# Substitutions in a minibinder against an actinomycete PadR regulator

Target, a PadR family transcriptional regulator from Actinomycetes: MDSDRRAQWLRGVLAPCVLALLARRESYGYELARELAAAGLGEIPGGTLYPLLLRLERDHLVESVWREGTTGPARKYYRATTAGRRALRELTADWEVFSRGVASILGKGQA

Starting design, a 65-residue minibinder: MEIVFYDKNGTPEAELGTDDEGDRFLLYFDENGLPLAAKFLDEDEKDIVRVYRELLAEVKEAAKQ

The site centred on a helical stretch of the target carrying G46, G47, Y50, P51, L54, R55 and R58. Around it lay helical residues R11 and Y30, strand residues W66, R75 and K76, and loop residues E68, P73 and A74. The binder faced this surface with strands, loops and part of its helix.

Every structure and binding effect described here was predicted by computation, not measured. Each trial was compared with the baseline, the best design up to that point.

## Trial 1: F40Y+R50E

Binder F40, on strand 4, rested against target L54 and R55, while binder R50, in the helix, had no lasting contact with the target. The F40Y+R50E change was predicted to hurt binding badly, and the starting design remained the baseline.

Binder Y40 kept target L54 and formed a hydrogen bond to the backbone of P51, but lost R55. Binder E50 made no steady contact, and the salt bridge from binder D20 to target R11 disappeared. Accommodating the hydroxyl may have shifted the ring, though the charge reversal could also have contributed.

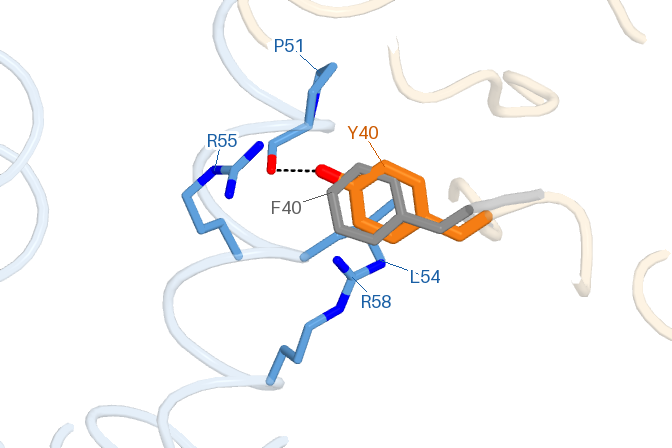
F40Y beside target P51, L54, R55 and R58, with the old side chain gray, the new one orange and target residues blue. Dashes in these pictures mark polar contacts in a single prediction; the discussion ignores those that don't recur across predictions.

## Trial 2: D19L+F40Y

Binder D19, on strand 2, touched target P51 and formed a salt bridge with R55, and binder F40 covered target L54 and R55. Note on D19L+F40Y: predicted binding fell sharply.

The variant could not be placed reliably on the target. Leucine cannot pair with arginine's charge, which suggested a cost at binder position 19, but the tyrosine was an equally plausible cause.

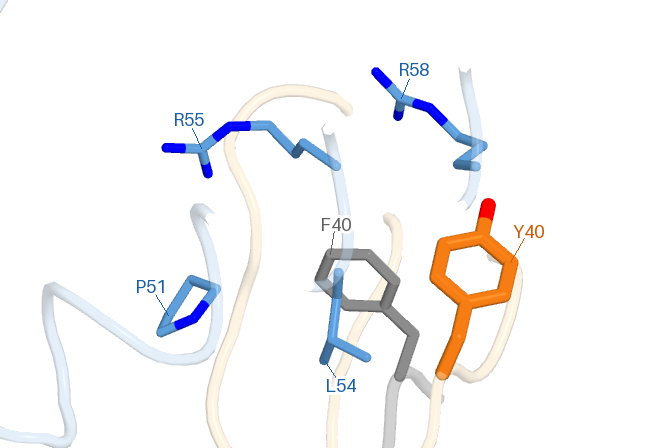
F40Y with target P51, L54, R55 and R58.

## Trial 3: F25T+F40V

Binder F25, on strand 3, lay over target G47 and P51, near where binder F40 met target L54 and R55. Were the binder to take on F25T+F40V, the predicted result would be a large loss of binding.

No dependable bound arrangement emerged. Both rings had given way to short, branched side chains, which probably left much of the target helix uncovered.

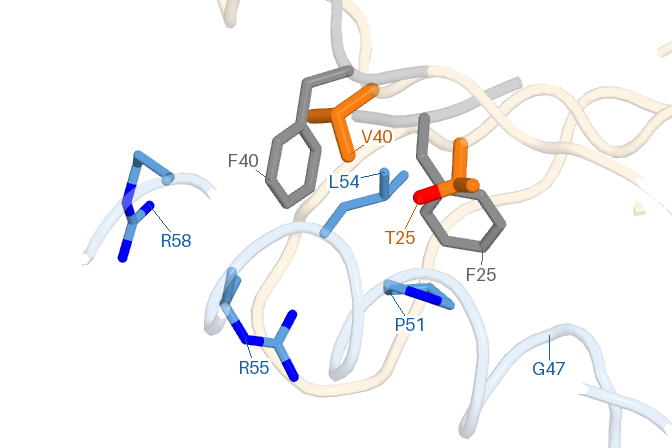
F40V and F25T with target G47, P51, L54, R55 and R58.

## Trial 4: K39R+A57E

Binder K39, on strand 4, only grazed target L54, and binder A57, in the helix, made no steady target contact. It seemed that K39R+A57E left predicted affinity about where it was, so the baseline stood.

Binder R39 grazed target L54 just as lysine had, and binder E57 found no partner on the target. Both positions apparently lay too far from the main interface for these substitutions to matter.

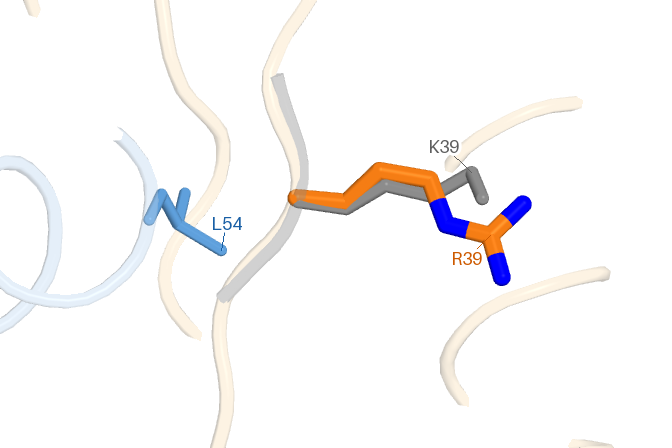
K39R with target L54.

## Trial 5: E21L+E58F

Binder loop residue E21 leaned on target R55. Binder E58, in the helix, touched and hydrogen-bonded to target W66 and formed a salt bridge with K76. The E21L+E58F change hurt predicted binding severely.

The modelled complex was too uncertain to yield contacts. Acids near positively charged target residues had been replaced by hydrophobic side chains, so lost charge pairing was a reasonable explanation.

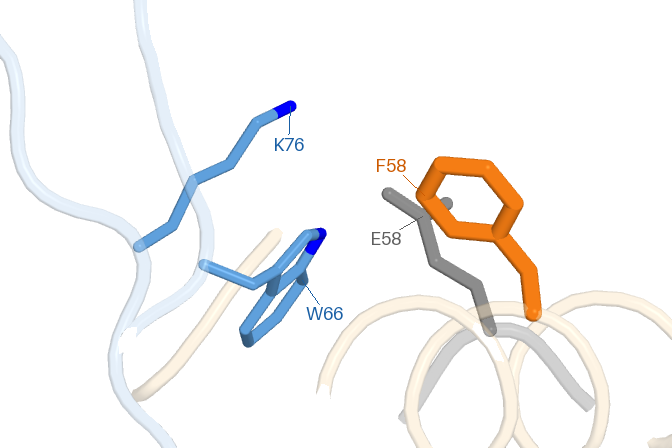
E58F with target W66 and K76.

## Trial 6: E21P+P35A

Binder E21 touched target R55. Binder loop residue P35 sat against target G46 and Y50, and its backbone hydrogen-bonded to Y50. Note on E21P+P35A: computed binding went down steeply.

Binder P21 still touched target R55. Binder A35 kept its packing and hydrogen bond with target Y50 but lost G46, while binder L36 gained target P73. These modest differences hardly explained so large a drop. Removing one proline and adding another may have disturbed the loops, and the negative charge near target R55 was also reduced.

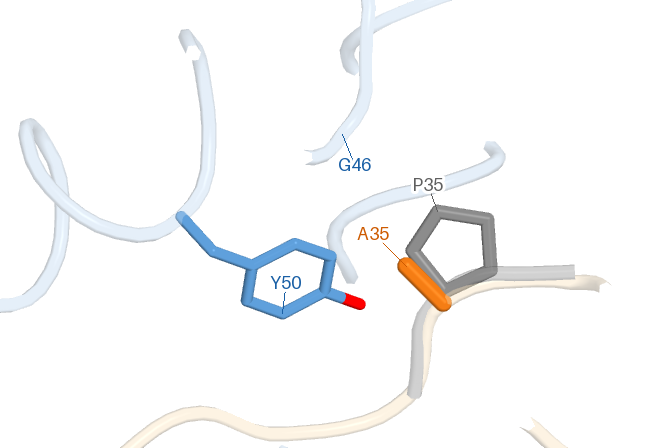
P35A with target G46 and Y50.

## Trial 7: L27E+P35M

Binder L27, on strand 3, and binder P35 both rested on target G46 and Y50, with P35 also providing its backbone hydrogen bond. With L27E+P35M, the expected result was a heavy loss of binding.

No trustworthy docking was obtained. Glutamate probably put a charge on a largely nonpolar patch, and methionine lacked the rigid ring that may have shaped the neighbouring loop.

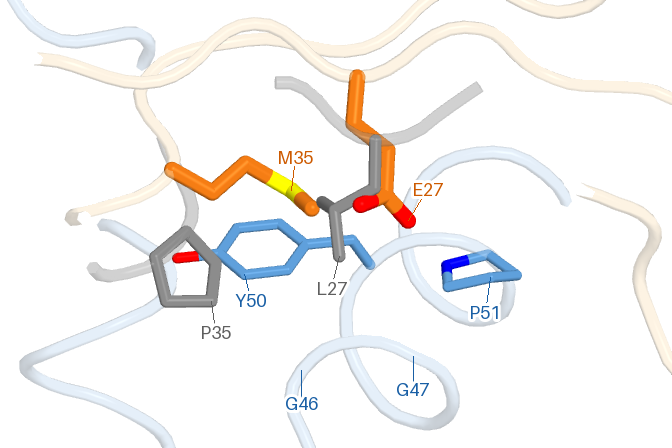
P35M and L27E with target G46, G47, Y50 and P51.

## Trial 8: F40Y+A62N

Binder F40 contacted target L54 and R55, and binder A62, in the helix, lay against target W66. It appeared that F40Y+A62N left modelled affinity far lower.

The binder's position on the target became uncertain. F40Y had now accompanied large losses with different partners, which raised suspicion of the hydroxyl. Asparagine might also have fitted poorly where alanine met the tryptophan.

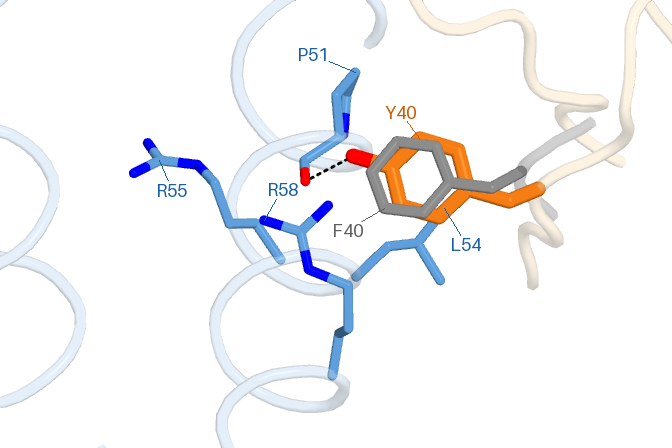
F40Y alongside target P51, L54, R55 and R58.

## Trial 9: F25E+A38S

Binder F25 covered target G47 and P51, and binder A38, on strand 4, nestled against target Y50 and L54. The F25E+A38S change was computed to hurt binding greatly.

The prediction did not settle on a credible complex. Both substitutions brought polar groups into the hydrophobic centre of the interface, where they would probably have shed water without finding replacement partners.

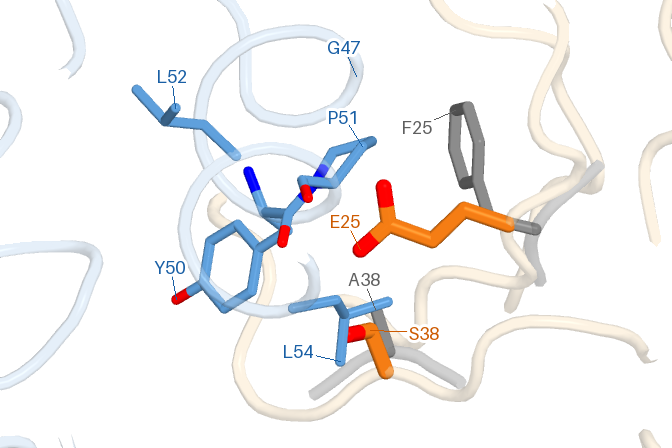
F25E and A38S, laid onto the earlier design's pose, with target G47, Y50, P51, L52 and L54.

## Trial 10: A38I+A62K

Binder A38 touched target Y50 and L54, and binder A62 touched target W66. Note on A38I+A62K: predicted binding dropped a long way.

There was no reliable bound structure to inspect. The alanines may have allowed a close approach that larger side chains obstructed. Lysine also added positive charge toward a site already rich in it.

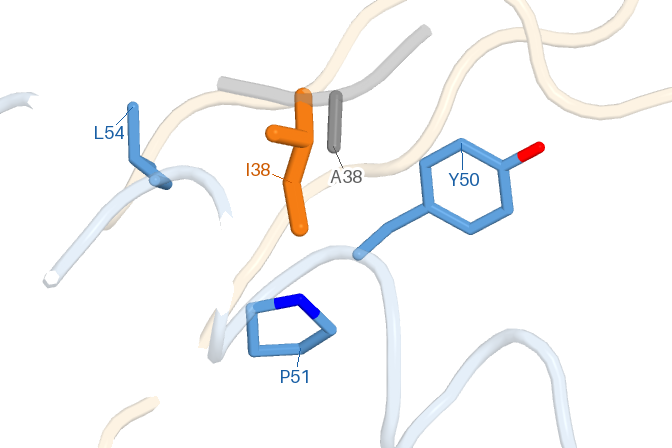
A38I with target Y50, P51 and L54.

## Trial 11: L36K+A37F

Binder L36 and A37, neighbours on strand 4, both contacted target W66. Were the binder to adopt L36K+A37F, the modelled result would be a loss of binding.

Binder K36 and F37 both still touched target W66. However, binder E58 lost its packing and hydrogen bond with W66, along with its salt bridge to target K76. The new side chains may have crowded E58 away or competed with its charge pairing.

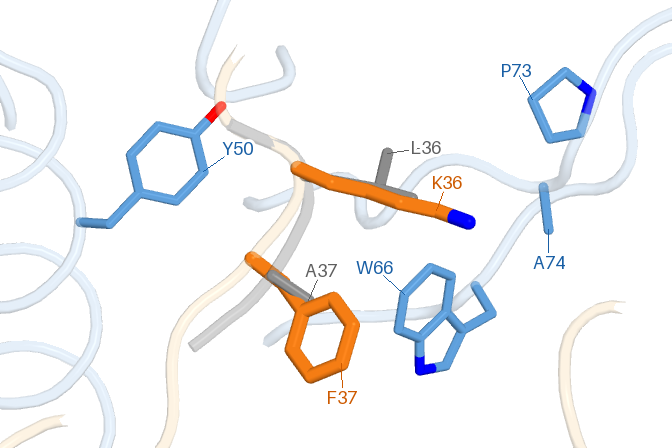
L36K and A37F with target Y50, W66, P73 and A74.

## Trial 12: D23E+F40W

Binder D23, on strand 3, formed a salt bridge with target R58, and binder F40 lay on target L54 and R55. It seemed that D23E+F40W left predicted affinity much lower.

Binder E23 kept the salt bridge, and binder W40 spread across target P51, L54, R55 and R58. Binder D30 also gained a salt bridge with target R75. The contacts did not explain the loss, and showed that a broader footprint need not bring a better prediction.

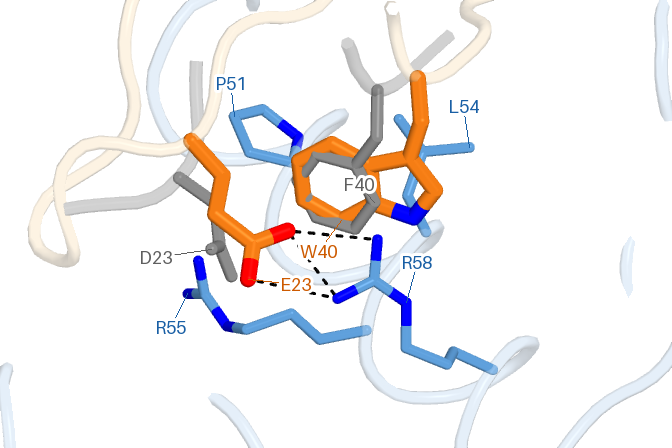
F40W and D23E with target P51, L54, R55 and R58.

## Trial 13: D23N+L34I

Binder D23 paired with target R58, and binder loop residue L34 rested on target Y30. The D23N+L34I change was predicted to help binding, and both substitutions entered the baseline.

Binder N23 only brushed target R55 and R58, but binder E21 picked up a salt bridge to R58. Binder I34 retained target Y30. Neutralising one member of an acidic cluster may have eased repulsion and let E21 take over, or isoleucine may have fitted the tyrosine better. The two effects could not be separated.

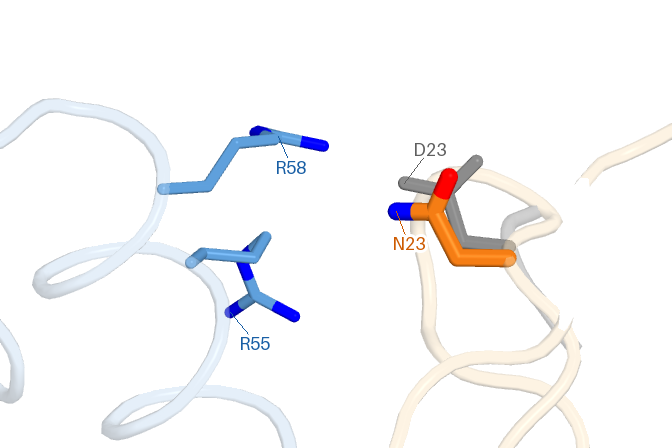
D23N with target R55 and R58.

## Trial 14: L27N+I34L

Binder L27 contacted target G46 and Y50, and binder I34 contacted target Y30. Note on L27N+I34L: modelled binding went down sharply, so the baseline from trial 13 was kept.

The variant had no convincing placement. Leucine at binder position 34 had been compatible with docking in the starting design, making L27N the likelier cause. Like glutamate earlier, asparagine probably made a poor cover for the nonpolar patch.

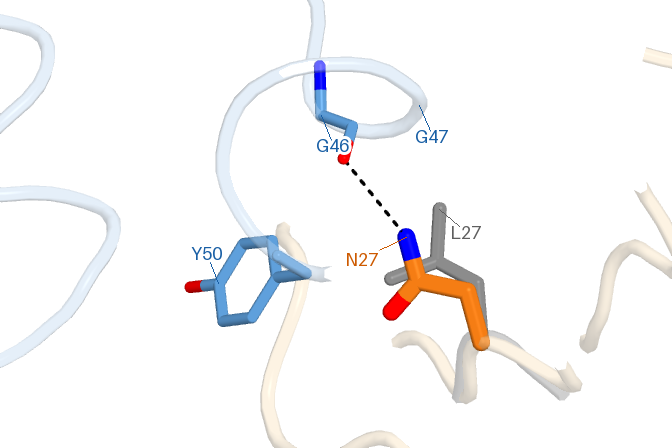
L27N with target G46, G47 and Y50.

## Trial 15: L27Q+F40I

Binder L27 sat on target G46 and Y50, and binder F40 on target L54 and R55. Taking on L27Q+F40I brought a large predicted loss of binding.

The binding mode was left unresolved. Glutamine was another polar replacement for the leucine, and isoleucine, though hydrophobic, lacked phenylalanine's flat face and reach. Either could have loosened the hold on the target helix.

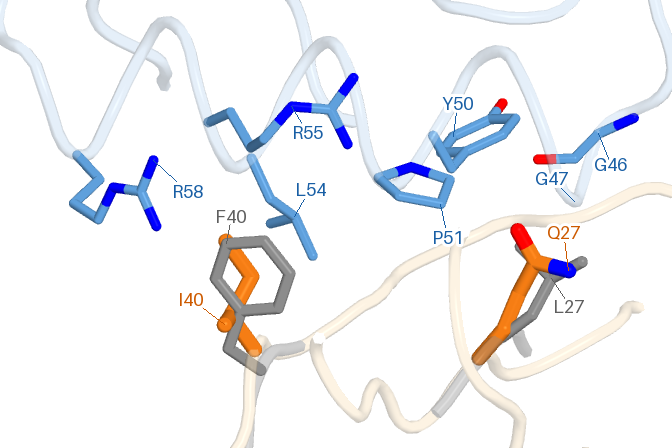
L27Q and F40I, laid onto the earlier design's pose, with target G46, G47, Y50, P51, L54, R55 and R58.

## Trial 16: E21A+A62L

In the baseline, binder E21 lay against target R55 and formed salt bridges with R55 and R58. Binder A62 touched target W66. It appeared that E21A+A62L left computed affinity lower.

Binder A21 made no lasting target contact, while binder L62 stayed on target W66 and binder F40 gained target P51. The missing salt bridges offered the simplest explanation, although the extra bulk of leucine could not be excluded.

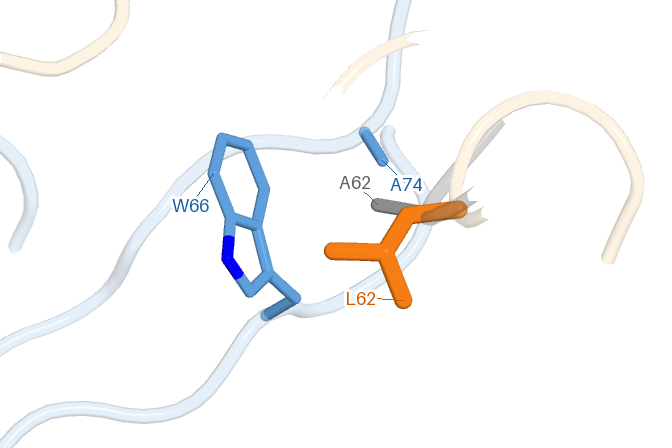
A62L with target W66 and A74.

## Trial 17: K39I+F40Y

Binder K39 made only glancing contact with target L54, while binder F40 pressed against L54 and R55. The K39I+F40Y change hurt predicted binding considerably.

No well-defined complex resulted. Every variant carrying F40Y had fared far worse than its baseline, which suggested that the hydroxyl was poorly accommodated, though it was never tested alone.

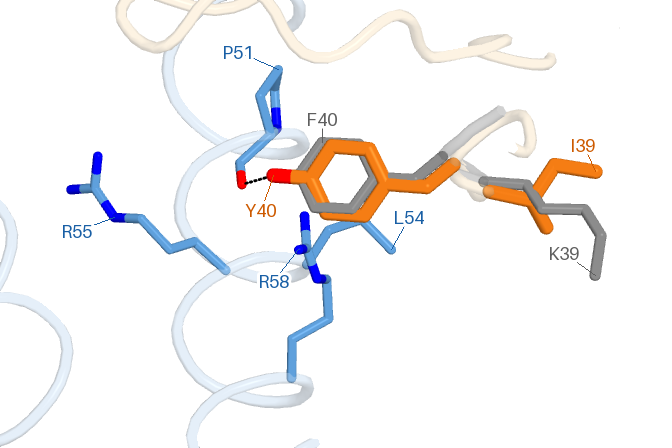
F40Y and K39I with target P51, L54, R55 and R58.

## Trial 18: A37N+V49P

Binder A37 touched target W66, and binder V49, in the helix, had no steady target contact. Note on A37N+V49P: predicted binding went up, and the pair joined D23N+L34I in the baseline.

Binder N37 kept target W66 and added a hydrogen bond to K76, while binder P49 remained off the interface. Binder F40 gained target P51, and binder A38 lost target L54. A compact amide plausibly suited this spot beside a lysine better than phenylalanine had, but the proline might have contributed by adjusting the binder's helix.

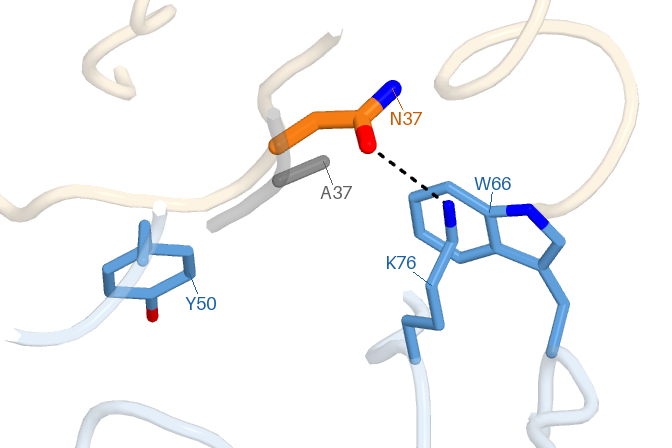
A37N with target Y50, W66 and K76.

## Trial 19: E13M+L26F

Neither binder E13, on strand 2, nor binder L26, on strand 3, had a steady target contact. Were the binder to take on E13M+L26F, the predicted result would be a loss of binding, so the baseline did not change.

Neither new side chain engaged the target, yet the interface shifted. Binder D42 and E43 gained salt bridges to target R58. Meanwhile binder P35 lost target G46, N37 lost its hydrogen bond to target K76, and A62 lost target W66. Altered packing within the binder may have tilted it on the site.

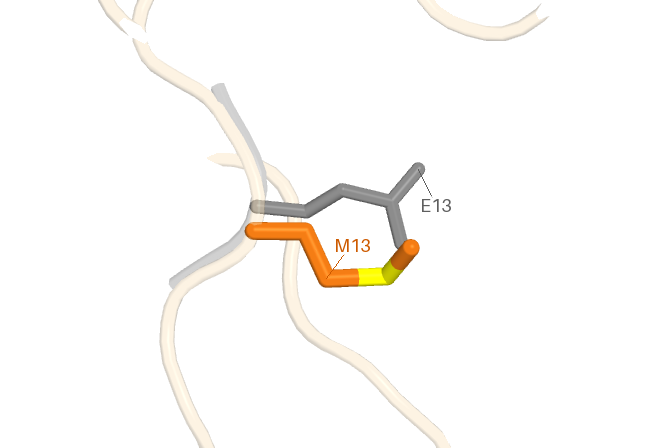
E13M, with no target residue close enough to be drawn.

## The final design

The best design came from trial 18 and carried D23N+L34I+A37N+V49P. It was predicted to bind far better than the starting design, and its interface was modelled with confidence.

Final sequence: MEIVFYDKNGTPEAELGTDDEGNRFLLYFDENGIPLNAKFLDEDEKDIPRVYRELLAEVKEAAKQ

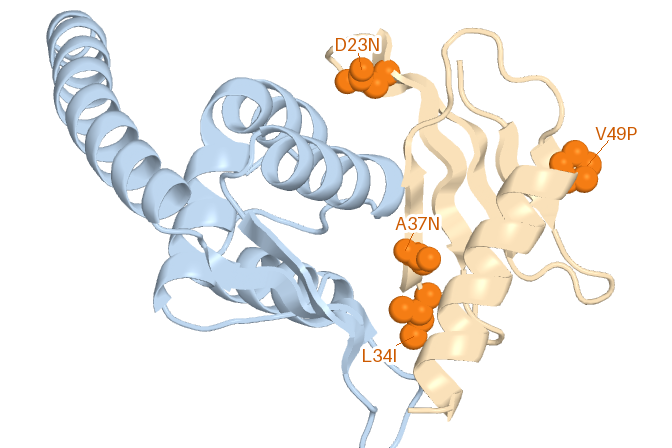
The whole final complex, with the target pale blue, the binder pale orange and side chains that differ from the start shown as orange spheres.

## What the predictions favor for this target

The predictions favored a closely fitted hydrophobic centre, though every preference was inferred from paired substitutions. Binder F25 covered target G47 and P51, and binder F40 covered target P51, L54 and R55. Binder L27 and P35 met target G46 and Y50, with the P35 backbone hydrogen-bonding to Y50, and the small binder A38 fitted against the same tyrosine. Variants with polar residues at binder positions 25, 27 or 38, extra bulk at 38, or any tested replacement for P35 or F40 all fared far worse.

At the edges, the predictions favored acidic or amide partners for the target's positive charges: binder D19 and E21 at target R55, and binder E58 and N37 at target K76. Variants that replaced those acids with nonpolar residues lost ground, whereas a neutral asparagine at binder position 23 belonged to an improved design. Binder I34 and L36 supplied hydrophobic contact with target Y30 and P73, respectively, and binder N37, V59 and A62 lay against target W66.

The predictions argued against adding bulk at binder position 62 or a large ring at 37. They also counselled against relying on extra salt bridges as a sign of progress, or assuming that positions away from the interface could be changed freely.